# Mutating a minibinder against a PAC domain-containing protein

The target, a PAC domain-containing protein from Bilateria: MAGGRRGLVAPQNTFLENIVRRSNDTNFVLGNAQIVDWPIVYSNDGFCKLSGYHRAEVMQKSSTCSFMYGELTDKETGGKVQQTFENYEMNSFEILMYKKNRMPVWFFVKIAPIRNEQDKVVLFLCTFSDITAFKQPIEDDSVKGWRDTEF

The starting binder, three helices in 66 residues: MTERQRRRAEALAEIRELLEELLADEPDAPEIVQDLINVLASLRPESLEIVAGHFRAAIEARRRSQ

The two are predicted to dock like this:
């Protein structure tokens, strides 16, 4: 691959530049795709902050993040997440999961298998975005402002 | 001799340096770094460069939060 597309990119729109930077501050884990249950072998600071778990707590747990499922988590969606890993597929999901403090959060999860030269899947790269603000009803009661402070 | 082998070696060396910085405060950092490098070692150079990009973004995010 030719390395490519390196243009000199000046900031041309502060709003667009902020969106691009938020996208590049992804919250992610890497899972070992060659070990049963695809254990997490790395999680970045963003994922730890988003989930409320410390890195040591999530290491070796499944990259499906089923440890974050709870009462309101849709079981059918969880099953499709499992199938995506079992079939070594690229996919994405909107799924409600729980932070360590038990706060429910809607996550947009992207799952990407990463292959070696022999076309075998070696890793899963899983990225997470909090999309709760886009899923909640509009009326407000005691909804704090936290969902819209960074966008 | 081979350009792909050189790209792989350069990407893995960069990834090791990035991980050592990202995990500097972790008590098991050397083991975590080595286990990750072992898993990453067979990846295509293009894939290693993508993974390195995520680690670079993670360092930048950490600096902004300080």
């Amino acid at each position: 691959m030719a390395g490519g597309r390196r243009g000199l990119v000046a900031p041309q729109n502060t709003f667009l530049e902020n969106i691009v930077r938020r996208s590049n501050d992804t919250n992610f884990v890497l899972g070992n795709a060659q070990i049963v249950d695809w254990p997490i072998v790395y999680s970045n600071d963003g994922f730890c902050k988003l989930s409320g778990y410390h890195r040591a707590e999530v290491m070796q747990k499944s990259s499906t993040c089923s440890f974050m499922y709870g009462e309101l988590t849709d079981k059918e969606t969880g099953g499709k997440v499992q199938q995506t890993f079992e079939n070594y597929e690229m996919n994405s999901f909107e799924i409600l999961m729980y932070k360590k403090n038990r706060m429910p959060v809607w996550f947009f999860v992207k799952i990407a298998p990463i292959r070696n030269e022999q076309d075998k899947v070696v890793l899963f790269l899983c990225t997470f975005s909090d999309i709760t603000a886009f899923k909640q009803p509009i009326e407000d009661d005691s909804v704090k402002g936290w969902r819209d402070t960074e966008f | 001799m081979t350009e792909r082998q050189r790209r792989r070696a350069e990407a893995l060396a960069e990834i090791r340096e990035l991980l050592e910085e990202l995990l500097a405060d972790e008590p098991d950092a050397p083991e975590i770094v080595q286990d990750l490098i072992n898993v990453l070692a067979s990846l295509r150079p293009e894939s290693l460069e993508i993974v390195a990009g995520h680690f670079r973004a993670a360092i930048e995010a950490r600096r902004r939060s300080q």

The site centres on target strands bearing F28, L30, V41, Y42, I114, V122, L123 and L125. Around this greasy surface lie the target's charged D45 and R55 and a loop carrying N116, E117 and D119.

All structures and binding outcomes here come from computation, not experiment. Each round mutates the working design, meaning the best binder so far.

## Round 1

Could L23→V/R64→G boost affinity for the target? No, predicted binding falls.

Binder L23 rests against target Y42 and R55, whereas the shorter valine only grazes R55. Glycine gives up binder R64's salt bridge to target D25 and may loosen helix 3. Binder H54 and F55 also lose some packing, and new contacts elsewhere apparently do not compensate.

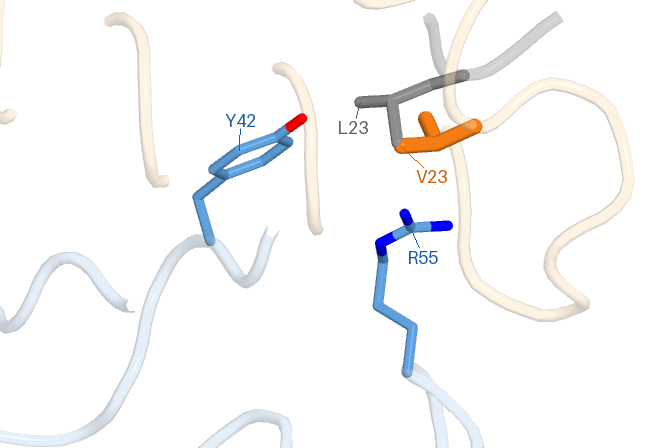
L23→V beside target Y42 and R55, with the old side chain gray, the new one orange and target residues blue. The close-ups each come from a single predicted structure, whose polar contacts are dashed; a bond that most other predictions lack is treated as absent in the text.

## Round 2

Would swapping the working design for the R44→Q/E46→R variant improve it? No, a large setback is predicted.

From a binder loop, R44 hydrogen-bonds to the backbone of target N116, lies against N116 and E117, and pairs with D119. Binder E46 has no lasting contact. The variant finds no reliable pose, perhaps because neutral glutamine cannot replace the salt bridge.

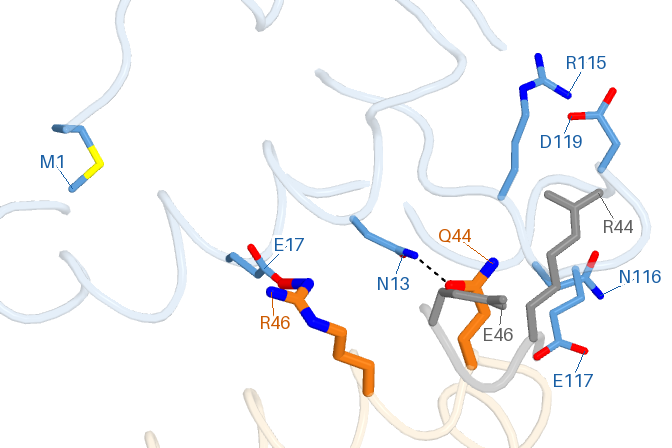
R44→Q/E46→R near target N116, E117 and D119.

## Round 3

With R44→K/A58→F, would you expect a stronger or weaker binder? Much weaker, by prediction.

Lysine keeps the charge but lacks arginine's flat, hydrogen-bonding tip. In helix 3, phenylalanine adds bulk where binder A58 just brushes target N44. Either mutation could explain why the complex cannot be modelled with confidence.

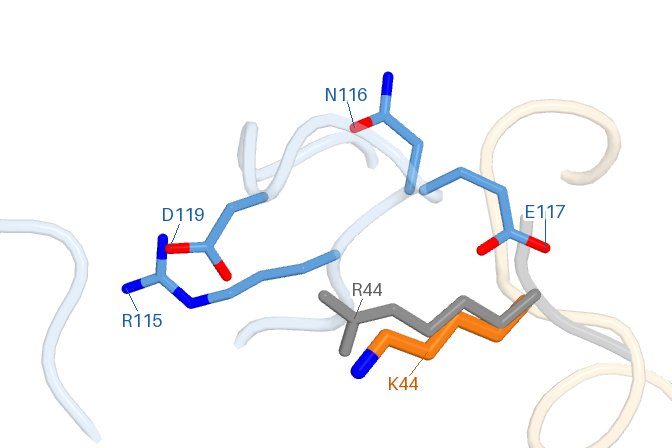
R44→K laid onto the earlier pose, near target N116, E117 and D119.

## Round 4

Is binding preserved, improved or reduced following F55→Y/A57→S? Predicted binding is sharply reduced.

Binder F55 nestles against target F28 and Y42, while A57 skims target N24 and D25. No dependable pose emerges. Tyrosine's hydroxyl may be costly to bury among aromatic rings, and serine supports a helix less well than alanine.

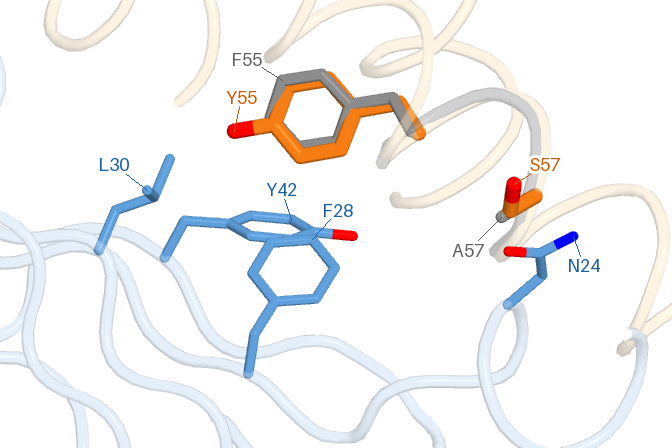
F55→Y/A57→S laid onto the earlier pose, with target N24, F28, L30 and Y42.

## Round 5

Does the E26→P/R44→F variant bind less well than the working design? Yes, far less well in the model.

Both binder loop residues normally form salt bridges, E26 with target R55 and R44 with target D119. Neither proline nor phenylalanine can supply one, which may be why the variant's placement is uncertain.

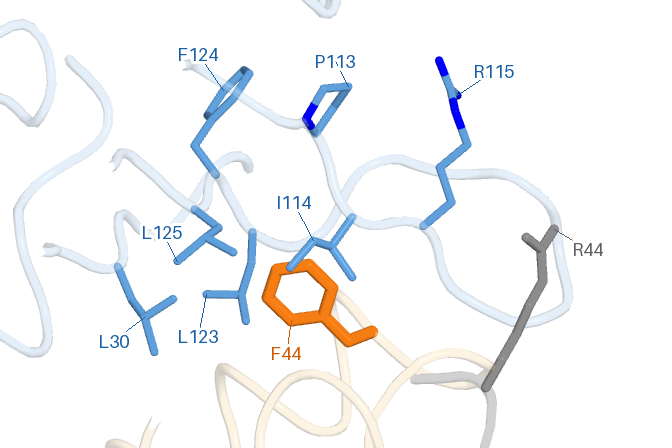
R44→F laid onto the earlier pose, with target residues including I114, R115 and L123.

## Round 6

Would you rate E26→K/V39→I/R44→S/E46→P as positive, negative or null for affinity? Strongly negative, the prediction says.

Binder K26 replaces a salt bridge with a like charge that scarcely meets target R55. Serine keeps only R44's packing against target E117, and position 46 stays out of contact. Isoleucine fits against target V41 and L123 more closely than valine, but the lost polar contacts probably outweigh that.

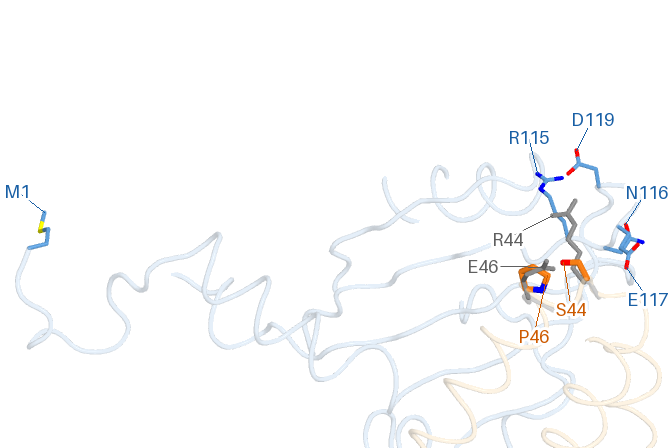
R44→S/E46→P near target N116, E117 and D119.

## Round 7

Could L36→V/R62→Y strengthen binding? No, it is expected to weaken binding greatly.

Binder L36, in helix 2, sits on target V41 and Y42, and binder R62 pairs with target D45. The variant has no trustworthy pose. Valine may fall short of the hydrophobic patch, and tyrosine has no positive charge to offer D45.

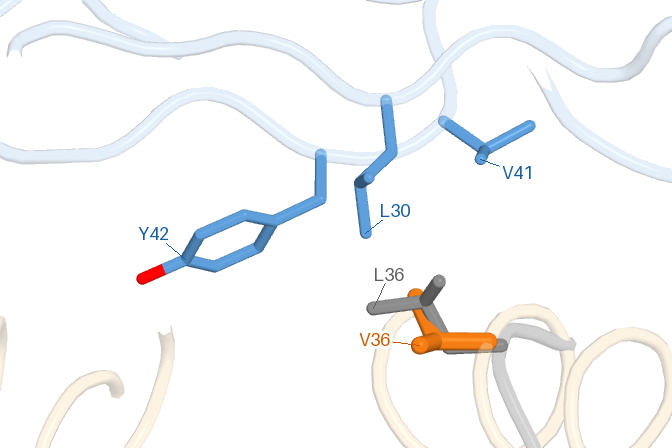
L36→V laid onto the earlier pose, with target L30, V41 and Y42.

## Round 8

Would the R8→K/E26→F/L36→I/A61→L variant improve on the working design? No, it is a major predicted setback.

The mutations alter binder R8's salt bridge to target E117, remove E26's charge beside target R55, reshape L36 and enlarge A61 near target D25. With the pose unresolved, no single cause can be picked out.

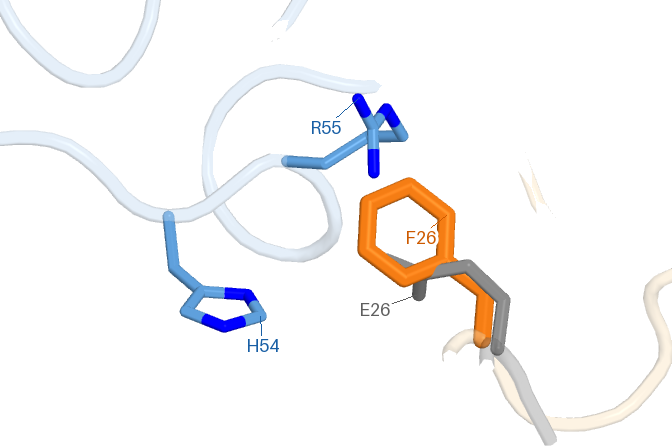
E26→F laid onto the earlier pose, beside target H54 and R55.

## Round 9

If R4→H/R64→M were made, would the binder be stronger or weaker? It is computed to be much weaker.

Histidine in helix 1 still touches and hydrogen-bonds to target E117, but the salt bridge goes, as does binder R64's bridge to target D25. Binder S42 gains contacts with the target loop while R44 loses its hold on target N116. The trade appears to be a poor one.

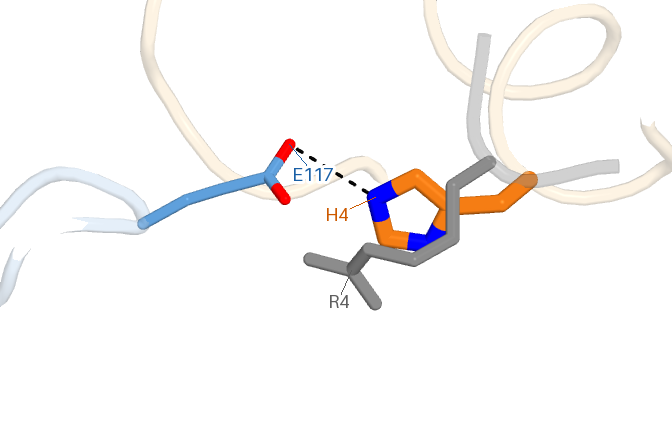
R4→H beside target E117.

## Round 10

Does L36→V/L40→K/A58→F/R64→L preserve, improve or reduce binding? It greatly reduces modelled binding.

Binder L36 shrinks over target V41 and Y42, position 40 gains a charge near hydrophobic target L123, A58 grows bulky, and R64 loses its charge. No convincing pose results, as in the earlier rounds containing L36→V or A58→F.

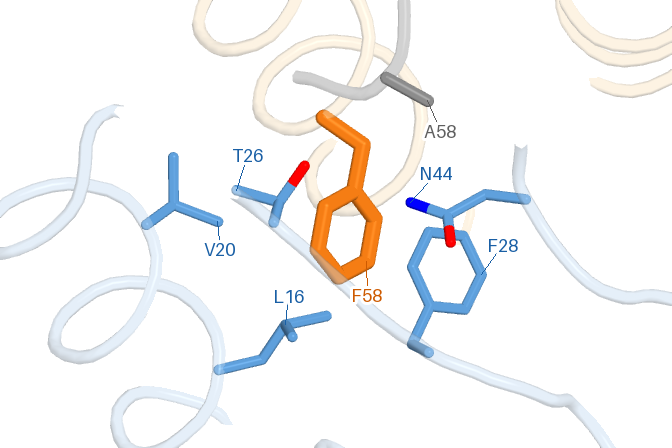
A58→F among target residues including T26, F28 and N44.

## Round 11

Does the R44→L/P45→M variant bind less well than the working design? Yes, predicted binding is far poorer.

Leucine cannot reproduce binder R44's polar contacts with target N116 and D119. Binder P45 hardly reaches target E117, though its rigidity may help start helix 3. The variant does not settle into a credible pose.

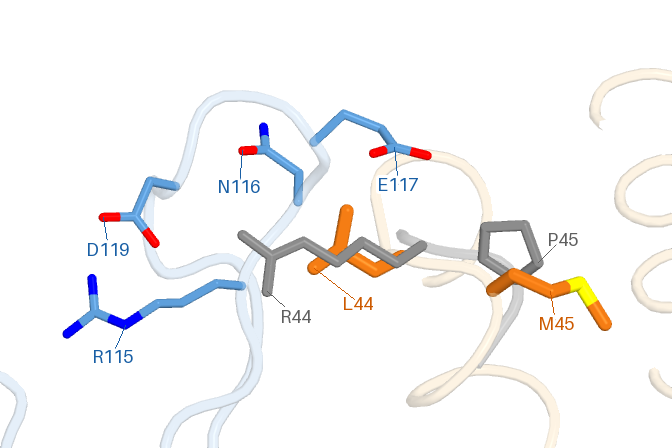
R44→L/P45→M laid onto the earlier pose, near target N116, E117 and D119.

## Round 12

Is L19→Q/L36→F/E46→D/R62→Y positive, negative or null for affinity? Heavily negative, as modelled.

Binder L19 and L36 both lean on target Y42; one turns polar and the other becomes bulkier. Tyrosine again removes the charge facing target D45, while binder E46 has no stable contact to lose. The pose is uncertain, so the blame cannot be divided.

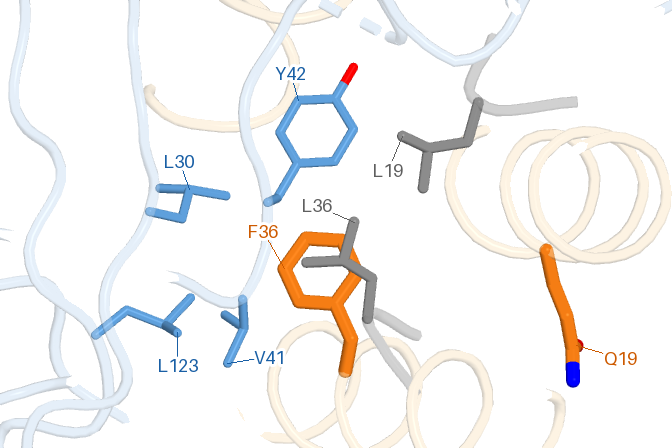
L36→F/L19→Q with target L30, V41, Y42 and L123.

## Round 13

Could A9→E/A29→P boost affinity? Yes, predicted binding rises greatly, and this variant becomes the working design.

Neither binder position holds a steady contact with the target before or after, so contacts do not explain the gain. Proline may steady the start of helix 2, and glutamate may pair with nearby arginines in helix 1, but both ideas are conjecture.

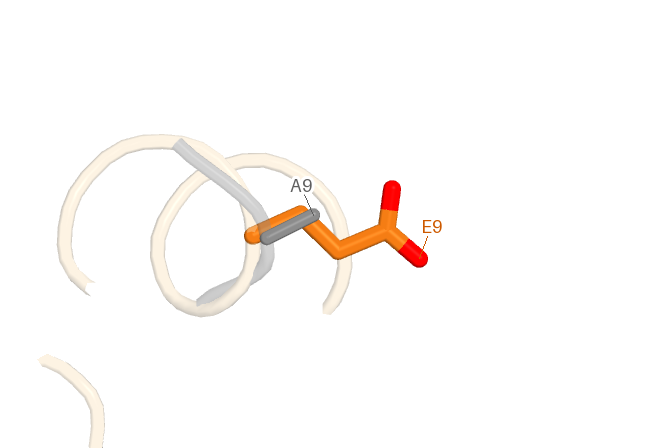
A9→E, with no target residue close enough to draw.

## Round 14

Would switching to the L22→W/A58→N/R62→K/R64→S variant be an improvement? No, the model gives a large setback.

Tryptophan turns a glancing contact into packing against target Y42 and R55, and asparagine hydrogen-bonds to Y42. However, lysine fails to keep binder R62's bridge to target D45, and serine loses a faint touch on target T26. The binder shifts, with L19 and L23 leaving target Y42 and L43 leaving target I114. The new contacts seem to come at the expense of better ones.

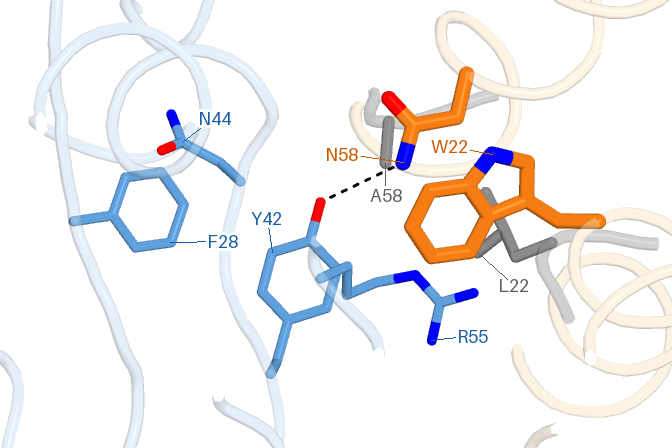
L22→W/A58→N with target F28, Y42, N44 and R55.

## Round 15

Would E10→A/V39→L give a stronger or weaker binder? Stronger, by prediction, and both mutations are carried forward.

Binder V39 in helix 2 only skims target N32, V122 and L123, whereas leucine settles against all three and V41. Its extra reach plausibly fills a gap. Position 10 stays clear of the target, but alanine could contribute by favoring the helix.

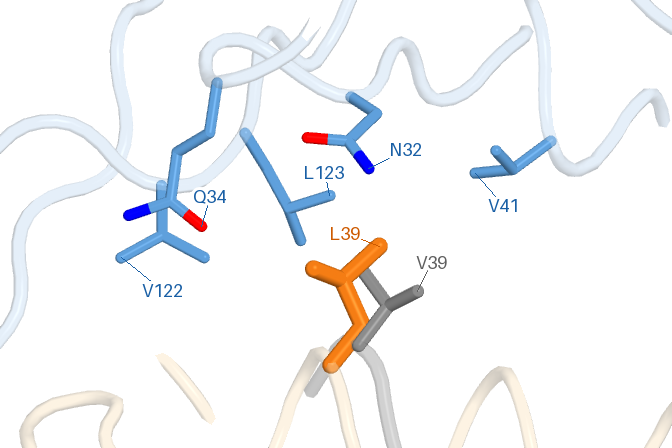
V39→L among target N32, Q34, V41, V122 and L123.

## Round 16

Is binding preserved, improved or reduced after L23→N/P45→I/F55→H/A58→M? It is greatly reduced in the model.

Binder F55 covers target F28, L30 and Y42, but the more polar histidine holds none of them. Asparagine trades binder L23's packing on target Y42 for a hydrogen bond and packing with target R55. Methionine makes no lasting contact, and position 45 still only brushes target E117. The pose moves and binder L43 leaves target I114 and V122, suggesting that the hydrophobic centre has come loose.

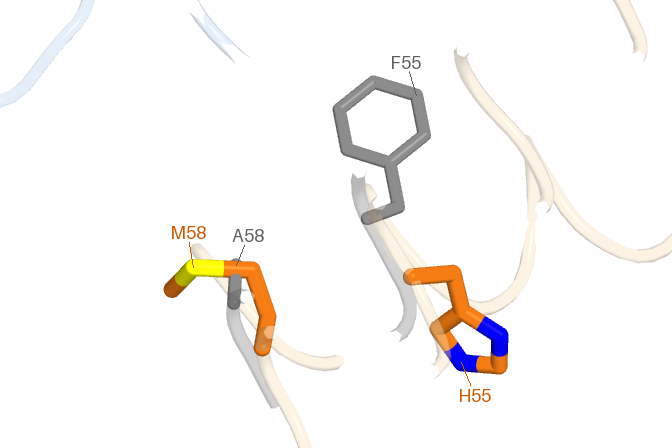
F55→H/A58→M with the old binder laid onto the new pose and no target residue close enough to draw.

## Round 17

Does the E31→Q/I32→Q/L40→A/I59→V variant bind less well than the working design? No, it is predicted to bind better, and all four mutations are kept.

Binder I32 has no steady contact in the working design, while glutamine there hydrogen-bonds to target R55. Positions 31 and 59 remain off the interface. Alanine gives up binder L40's packing on target L123, and binder L39 loses target N32, V122 and L123, keeping V41. The new hydrogen bond may offset these losses, but its effect is not isolated.

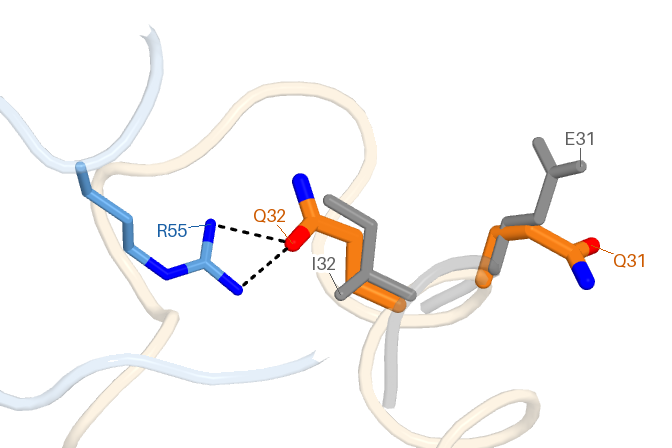
I32→Q/E31→Q near target R55.

## What this target wants

The best design overall combines the mutations of rounds 13, 15 and 17: MTERQRRREAALAEIRELLEELLADEPDPPQQVQDLINLAASLRPESLEIVAGHFRAAVEARRRSQ

Its modelled interface is confident, and its predicted binding is far better than the starting binder's.

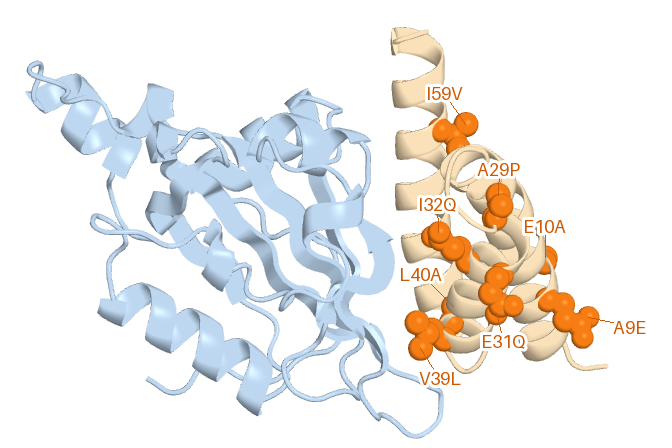
The final complex, with the target pale blue, the binder pale orange and side chains that differ from the start as orange spheres.

Every round changes several residues, so these preferences are inferred from patterns. The predictions favor a closely fitted hydrophobic centre. Binder leucines 19, 23, 36 and 39 cover target Y42 and V41, and L43 meets target I114 and V122. Binder F55 lies on target F28, L30 and Y42, with H54 against target F28 and L125.

Around that centre, they favor complementary polar groups: binder arginines at 4 and 8 for target E117, at 44 for target N116 and D119, and at 62 for target D45. Target R55 is met by a glutamate at binder position 26 and a glutamine at 32. The pair E9 and P29 is worth keeping too, although it makes no steady contact.

The predictions discourage replacing binder E26, L36, R44, F55 or R62, even with similar residues, and enlarging A58. Every variant with such a change fares far worse. Above all, they warn against adding a contact that displaces the binder from its hydrophobic centre.